# Nanobody mutations at the surface of an Acidisoma DUF1636 protein

The target was a DUF1636 domain-containing protein from Acidisoma, and the sequence used may represent a single domain of it.

Target sequence: MANDVTPQTNLHICITCGHPDEPRPGLTLHDLVASLMTEDEPFTLRAVKCLARCGEGCSLAVTAPGKWGYLLSRLTPDLAADILTYARAYAAHETGALLPSRRPESLRHNVVVGRIPAMETAP

The binding site centered on a helix, the acidic loop that follows it and the next strand, with a smaller contribution from a second loop and helix. The binder was a 125-residue nanobody (VHH), numbered here sequentially along the chain rather than by an antibody convention.

Starting design: QVQLVESGGGSVQAGGSLRLSCAASGQTSGIDSYGWFRQAPGKEREGVAALLTYNGYTYYADSVKGRFTVSLDNAKNTVYLQMNSLKPEDTALYYCAAKDLSKNGYTVRASDIYWGQGTQVTVSA

Modelled complex:
């Protein structure tokens, strides 16, 4: 299964957002998530340059065909393992709209910026 | 290509210590992270520690924080995992992994991950 196709779920982590007091925390977060992945993950990790949330901590987006997209911010590099857990749960979820209780506690409140309705995939 | 060889595994009683070593050879200049993973019988492989080579940032799973320390000796291209205050729950096959994170679209693929052969750690009550 892991050797067959690129997973259709995407985890996008912004690598350009930073703080004057902490060099490139987004890149650190991206690389920590990557360092904890195995070849069997149900999602593709992607670096992105901007998610329009610079200045509000690290940010990420999860997307998949037919599922709600979510944009999260106010994240820090130490959440890498929780983000990995979240991406796996999102990938396994039928619509991507995990109830807050189904997310790691660190990702329940004050981090969800918003969500985007599912887009239909081309046949 | 990168080859990883683990050593230092063995049997100890609870409360004991072990130090695992992972010697890296080959084209190691492209490696952005080293990590330690473990797999207990009947369980999925889990990451326990990671180190980013370019900034020294380290990560530890909650289950091992304060007990395990990852480090890198650049001169020897050797990654260590110091395991203190060992518990029976730490019994597992421990793997060293090295990753070139700059590859193709940042998708983690088998070709992006170099694994060692694994070294067994057994902690008896």
């Amino acid at each position: 299964m892991a050797n067959d196709v690129t997973p259709q779920t995407n985890l996008h982590i912004c690598i350009t957002c930073g703080h004057p007091d902490e060099p490139r925390p987004g890149l650190t977060l991206h690389d920590l998530v990557a360092s904890l992945m195995t070849e069997d993950e149900p999602f593709t990790l992607r670096a992105v340059k901007c998610l329009a949330r610079c200045g509000e901590g690290c940010s990420l987006a999860v997307t998949a065909p037919g599922k709600w997209g979510y944009l999260l911010s106010r994240l820090t590099p130490d959440l890498a393992a929780d983000i990995l857990t979240y991406a796996r749960a999102y990938a396994a979820h039928e619509t991507g709209a995990l109830l807050p209780s189904r997310r790691p506690e660190s990702l329940r409140h004050n981090v969800v910026v918003g969500r985007i309705p599912a887009m239909e995939t081309a046949p | 290509q990168v080859q990883l060889v683990e050593s230092g595994g063995g049997s100890v009683q609870a409360g004991g210590s072990l130090r695992l070593s992972c010697a890296a050879s080959g084209q190691t200049s492209g490696i952005d992270s080293y990590g330690w993973f473990r797999q207990a019988p009947g369980k999925e492989r889990e990451g326990v520690a990671a180190l980013l080579t370019y900034n020294g940032y380290t990560y530890y799973a909650d289950s091992v924080k304060g007990r395990f320390t990852v480090s890198l000796d650049n001169a020897k291209n050797t990654v260590y995992l110091q395991m203190n205050s060992l518990k029976p729950e730490d019994t597992a096959l421990y793997y060293c992994a090295a990753k070139d994170l700059s590859k193709n679209g940042y998708t983690v693929r088998a070709s992006d991950i170099y694994w060692g052969q694994g070294t067994q750690v057994t902690v008896s009550a």

All structures and binding outcomes below were predicted by computer from a model of the interface, and none was measured. In each round, a script made one mutation in the incumbent, the best design up to that point, and the variant was compared with it.

In the starting model, CDR2 lay against target T28, D31, L32, L36 and A81. CDR3 ran along the target helix and reached A47 on the strand, while framework residues F37 and W115 met the target around T38.

## The strand edge and the helix face

Round 1 introduced T107I in CDR3, and predicted affinity was essentially unchanged. The threonine had only grazed target T44 and L45, whereas the isoleucine packed against target R46. The added nonpolar contact apparently counted for little at this strand, and T107 was retained.

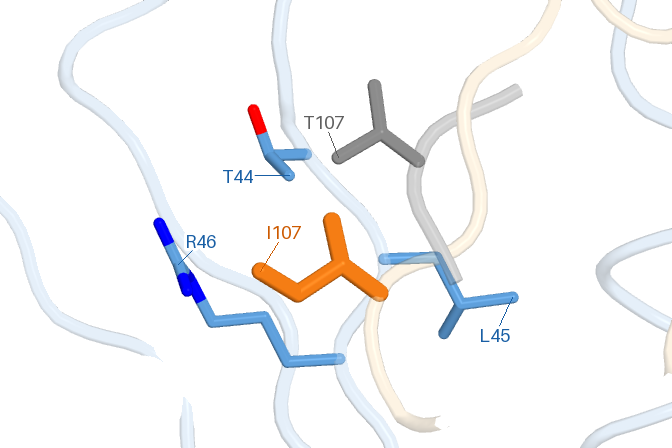
T107I near target T44, L45 and R46, with the old binder laid onto the new pose, the old side chain in gray, the new one in orange and target residues in blue. These views use one predicted model apiece and draw its polar contacts as dashes; a bond that most other predictions lack is treated as absent in the text.

With L52F in round 2, predicted affinity fell sharply. L52, in CDR2, had rested on T28, D31 and L32 of the target helix, but the phenylalanine variant could not be placed on the target with confidence. A rigid aromatic ring may be too large for the space that leucine filled.

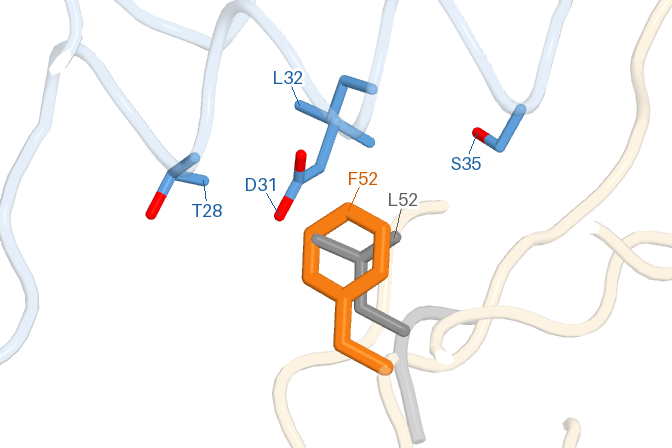
L52F with target T28, D31, L32 and S35.

Y57N, another CDR2 mutation, underperformed in silico in round 3. The tyrosine had covered target T28 and L32, while the asparagine reached only T28. A short, polar amide probably left the hydrophobic surface of L32 less well shielded, and Y57 stayed.

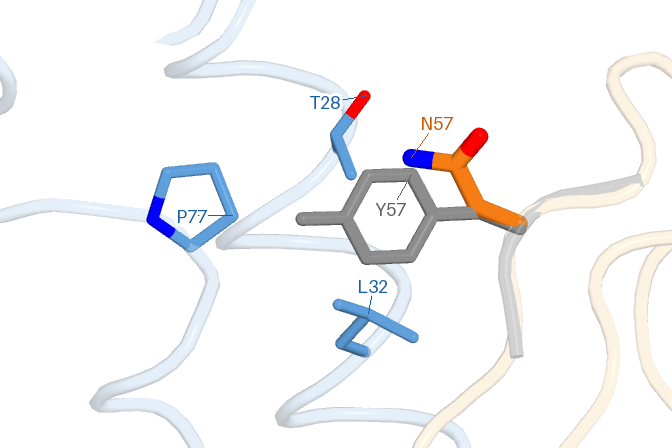
Y57N with target T28, L32 and P77.

## The acidic loop and the CDR2 rim

In round 4, the calculation was indifferent to I113Y in CDR3. The isoleucine had touched target T38, and the larger tyrosine spread across M37, T38 and E39. Binder F37 lost its own contact with target T38, so the gain and loss may have offset each other. The incumbent kept I113.

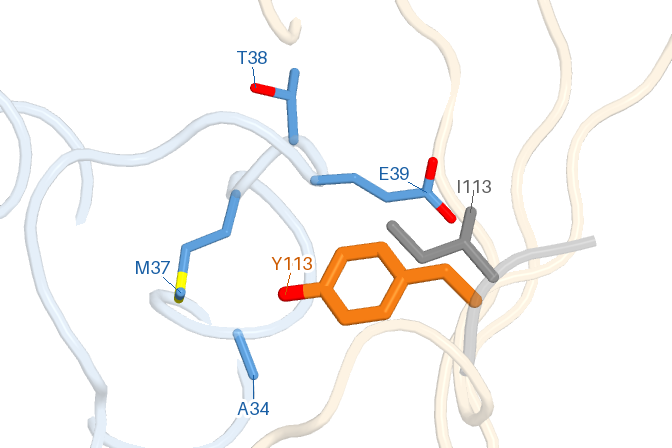
I113Y with target A34, M37, T38 and E39.

Y54I left predicted affinity about level in round 5. Y54, in CDR2, had formed a hydrogen bond to target D31, and the isoleucine made no persistent contact with the target. That bond therefore seemed dispensable in the starting design, perhaps because water could replace it at little cost. The mutation was not adopted.

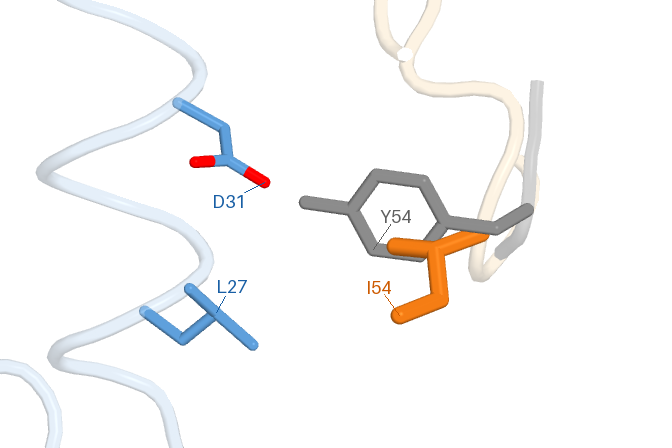
Y54I with target L27 and D31.

Round 6 tested Y59H in CDR2, which performed on a par with the incumbent in silico. The tyrosine had packed against target L36 and A81. Histidine kept these contacts, added target L32, D78 and A80, and formed a hydrogen bond to the A81 backbone. Elsewhere, binder Y106 gained contact with target L27 and a backbone hydrogen bond to H30. The contacts did not explain why so many additions brought no benefit, and Y59 remained.

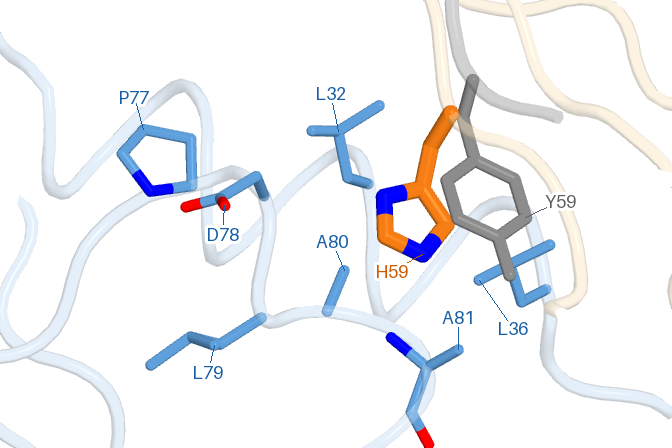
Y59H with target L32, L36 and P77 through A81.

A110N, in round 7, was neither favored nor disfavored by the calculation. The CDR3 alanine had made only marginal contact with target E39, while the asparagine packed against that residue and hydrogen-bonded to its backbone. Binder W115 meanwhile lost contact with target T38. As in round 4, a new interaction on this loop may simply have displaced an old one, and the starting design remained the incumbent.

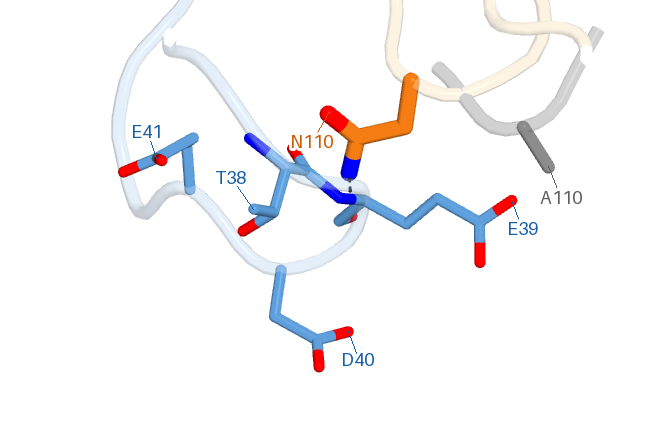
A110N near target T38, E39, D40 and E41, with the old binder laid onto the new pose.

## CDR3 along the helix and strand

Predicted affinity rose with K99V in round 8. The lysine, at the base of CDR3, had packed against target S35 and donated hydrogen bonds to the backbone of A34, S35 and M37, at the end of the helix. Valine gave up these bonds and simply rested on A34. Binder Y106 gained a backbone hydrogen bond to target H30, and binder I113 left target T38, contacting M37 in the new model.

Stripping water from a charged, flexible lysine can cost more than its hydrogen bonds return, and a compact valine may also have let CDR3 settle more closely. The K99V variant became the incumbent.

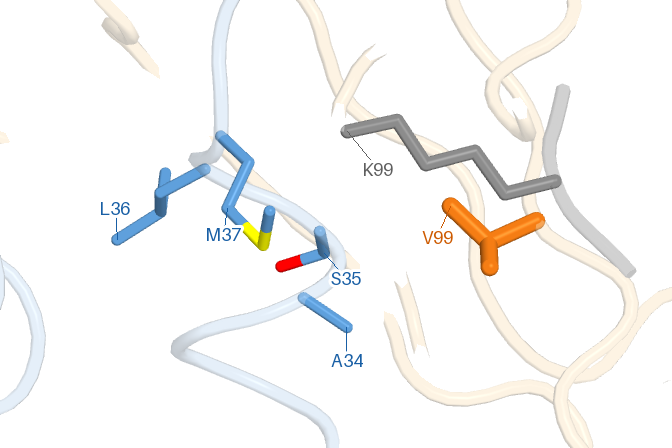
K99V with target A34, S35, L36 and M37.

Round 9 repeated I113Y on this new background, where it was strongly disfavored by the calculation. The tyrosine replaced the isoleucine's contact with target M37 by packing on A34 and hydrogen-bonding to its backbone. Binder V99 lost A34, binder R45 lost a salt bridge to target E39, and the binder Y106 bond to H30 disappeared. New hydrogen bonds from binder N55 and T107 to target T28 and R46, respectively, and a contact between binder A110 and target M37 did not compensate.

The ring appeared to compete with V99 for the same surface. Because this mutation had been neutral in round 4, its predicted effect depended on the residue at binder position 99.

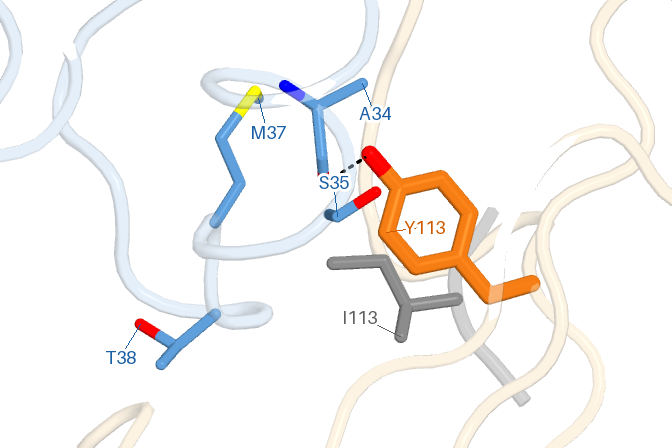
I113Y with target A34, S35, M37 and T38.

Y106F underperformed the incumbent in silico in round 10. Y106, in CDR3, had packed against target L27, H30 and A47, with its backbone hydrogen-bonded to H30. Phenylalanine preserved all of this except the L27 contact, and binder N55 regained its hydrogen bond to target T28. Since only a hydroxyl had been removed, the extra reach or the polarity of the side chain's tip probably mattered.

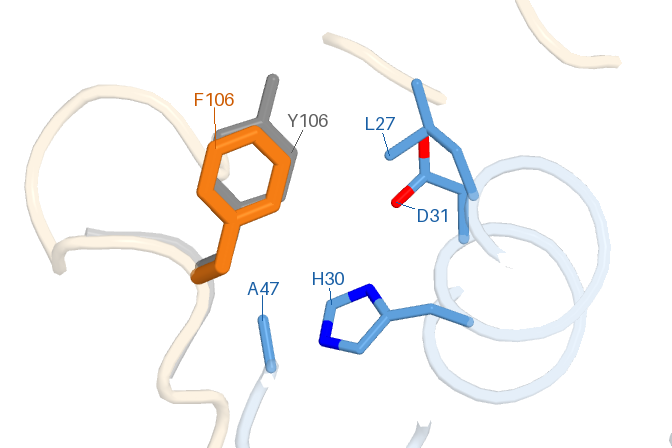
Y106F with target L27, H30, D31 and A47.

In round 11, R109E lowered predicted affinity steeply. The CDR3 arginine had lain against target T44, and the glutamate variant yielded no reliable pose. The charge reversal may have caused repulsion from the target's acidic E39, D40 and E41, or it may have disturbed the shape of CDR3. The modest original contact could not settle the question.

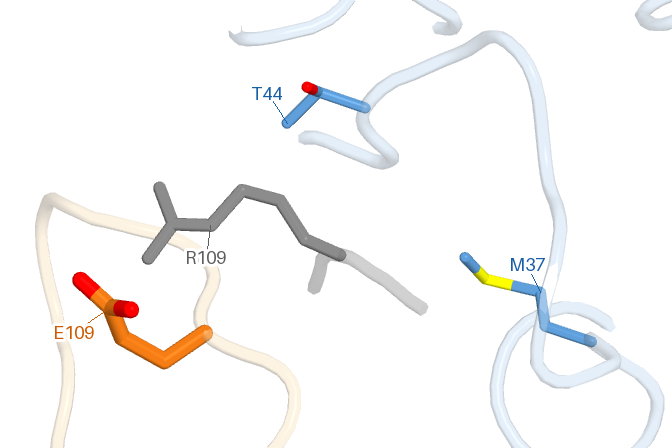
R109E near target M37 and T44, with the variant laid onto the earlier design's pose.

## The helix face and its flanks

L52K was heavily disfavored by the calculation in round 12. The leucine's packing against target T28, D31 and L32 gave way to a complex that could not be modelled confidently. Although lysine could in principle have paired with D31, it would also have put a charge against the hydrophobic L32, probably at a greater cost.

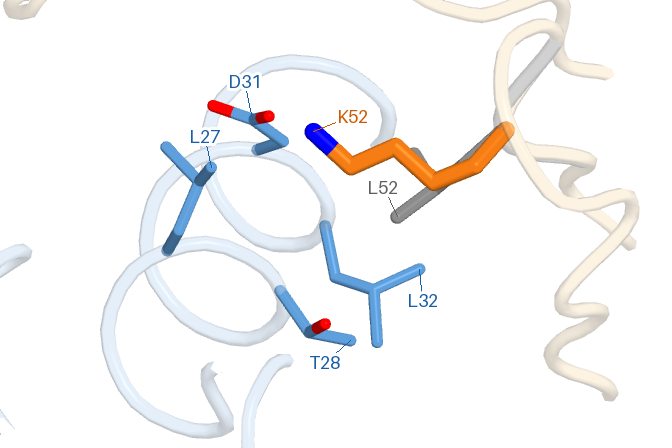
L52K near target L27, T28, D31 and L32, with the variant laid onto the earlier design's pose.

Round 13 brought L52S and another large fall in predicted affinity, again without a dependable pose. Serine is small and polar, and it would likely have left a gap over target T28, D31 and L32. Avoiding bulk and charge was evidently not enough at this position.

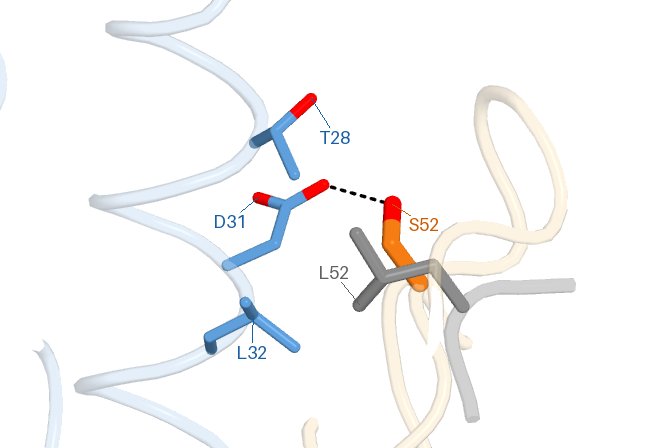
L52S with target T28, D31 and L32.

S33H, in CDR1, underperformed in silico in round 14. The serine had only brushed target D31 and S35, whereas histidine packed against A34 and S35. Binder V99 lost target A34 and binder L101 lost target D31, although binder N55 and I113 recovered their earlier contacts with T28 and T38. The ring seemed to crowd CDR3 away from the helix, and S33 was kept.

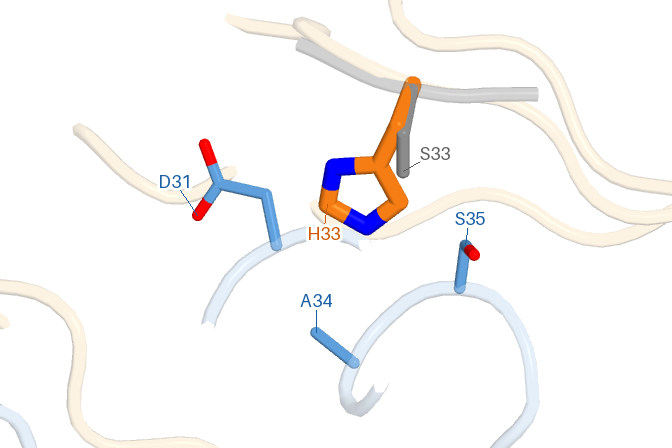
S33H with target D31, A34 and S35.

Predicted affinity also dropped far below the incumbent's with L52P in round 15. No trustworthy pose emerged to replace the contacts with target T28, D31 and L32. Proline is nonpolar, but it is shorter than leucine and constrains the backbone. With phenylalanine, lysine and serine similarly disfavored, the position appeared to require leucine's combination of size, shape and hydrophobicity.

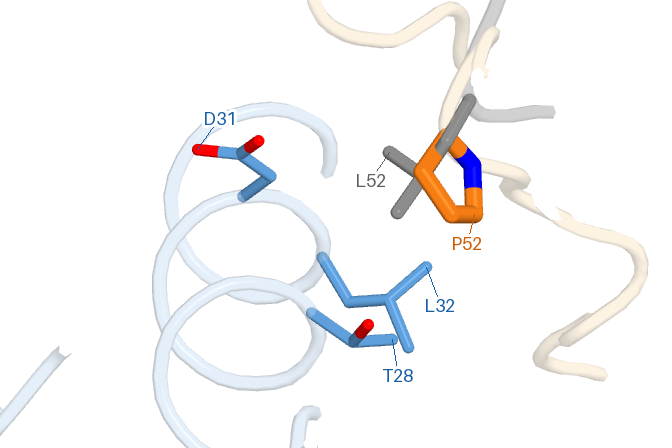
L52P with target T28, D31 and L32.

In round 16, the calculation strongly disfavored Y59D. The tyrosine had covered target L36 and A81, and the aspartate variant had no well-defined placement. Histidine had been tolerated here in the starting design, so some polarity seemed acceptable in a ring. Aspartate probably suffered from removing the ring while bringing a negative charge to a nonpolar patch near target D78.

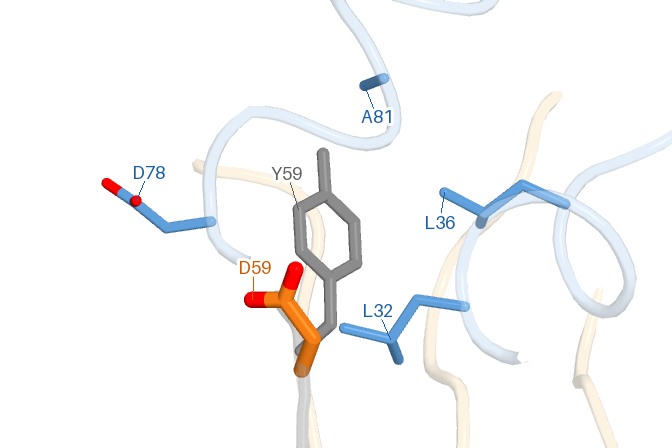
Y59D with target L32, L36, D78 and A81.

## The base and middle of CDR3

I113N reduced predicted affinity in round 17. Where isoleucine had packed against target M37, asparagine made only glancing contact with A34 and M37. Binder R45 lost its salt bridge to target E39, and binder Y106 lost both its packing and its hydrogen bond at H30. Hydrogen bonds formed instead from binder N55 to target T28, from T107 to R46, and between the backbones of Y106 and A47.

This shift resembled that of round 9. Together, the two rounds suggested that a medium-sized hydrophobic residue at position 113 helped to seat CDR3 once V99 was present.

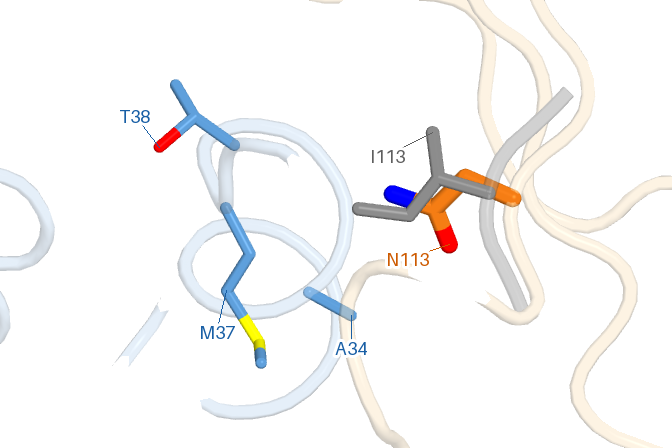
I113N with target A34, M37 and T38.

Y106R outperformed the incumbent in silico in round 18. Arginine kept the tyrosine's packing on target L27 and H30 and the backbone hydrogen bond to H30. It gave up contact with A47 but formed a salt bridge with target D31. Binder Y54 lost some packing on D31, and binder V99 and V108 no longer rested on A34.

The long side chain apparently preserved the reach to L27 that phenylalanine had lacked, while its positive tip complemented the aspartate. The salt bridge was the likeliest source of the gain, and this variant became the incumbent.

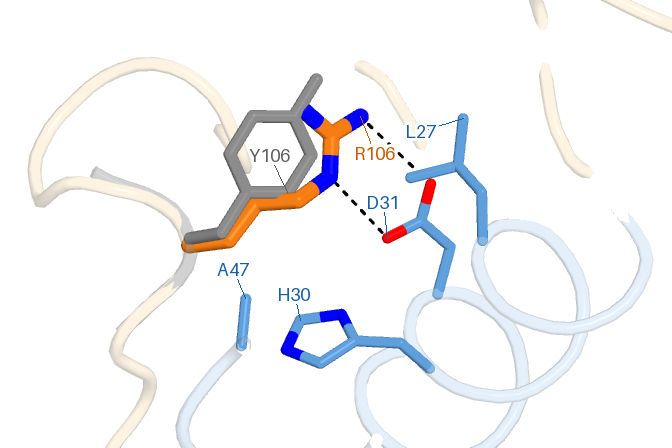
Y106R with target L27, H30, D31 and A47.

## The resulting complex

The best design overall carried K99V+Y106R. It outperformed the starting design in silico by a wide margin, and its interface was predicted with confidence.

Final design: QVQLVESGGGSVQAGGSLRLSCAASGQTSGIDSYGWFRQAPGKEREGVAALLTYNGYTYYADSVKGRFTVSLDNAKNTVYLQMNSLKPEDTALYYCAAVDLSKNGRTVRASDIYWGQGTQVTVSA

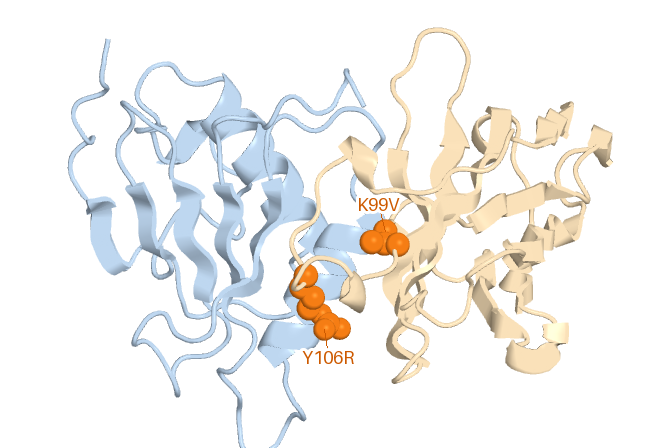
The whole final complex, with the target in pale blue, the binder in pale orange and the side chains that differ from the start as orange spheres.

## Preferences of the target surface

The predictions favored hydrophobic cover over the target helix. Binder L52, against target T28, D31 and L32, tolerated none of the replacements tried. Beside it, tyrosine was preferred to asparagine at position 57, over target L32. Position 59, over target L36 and A81, accepted tyrosine or histidine but not aspartate.

In CDR3, the calculation favored a long, positive side chain at position 106, spanning target L27 and H30 and pairing with D31. It also preferred arginine to glutamate at position 109, even though R109 lay near the like-charged target R46 in the final model. Near the end of the target helix, it favored compact residues: valine over lysine at 99, serine over histidine at 33 and, alongside V99, isoleucine at 113 against target M37.

The final model also included binder F37 and W115 around target T38, a salt bridge from binder R45 to target E39, and backbone pairing between binder V108 and target L45. These binder positions were not mutated, so their importance remained untested.

Overall, the predictions argued against disturbing L52, introducing acids at 59 or 109, and crowding target A34 with rings. Extra contacts from positions 59, 107 and 110 brought no computed benefit, so the fit and charge of a side chain appeared to matter more than how much of the target it touched.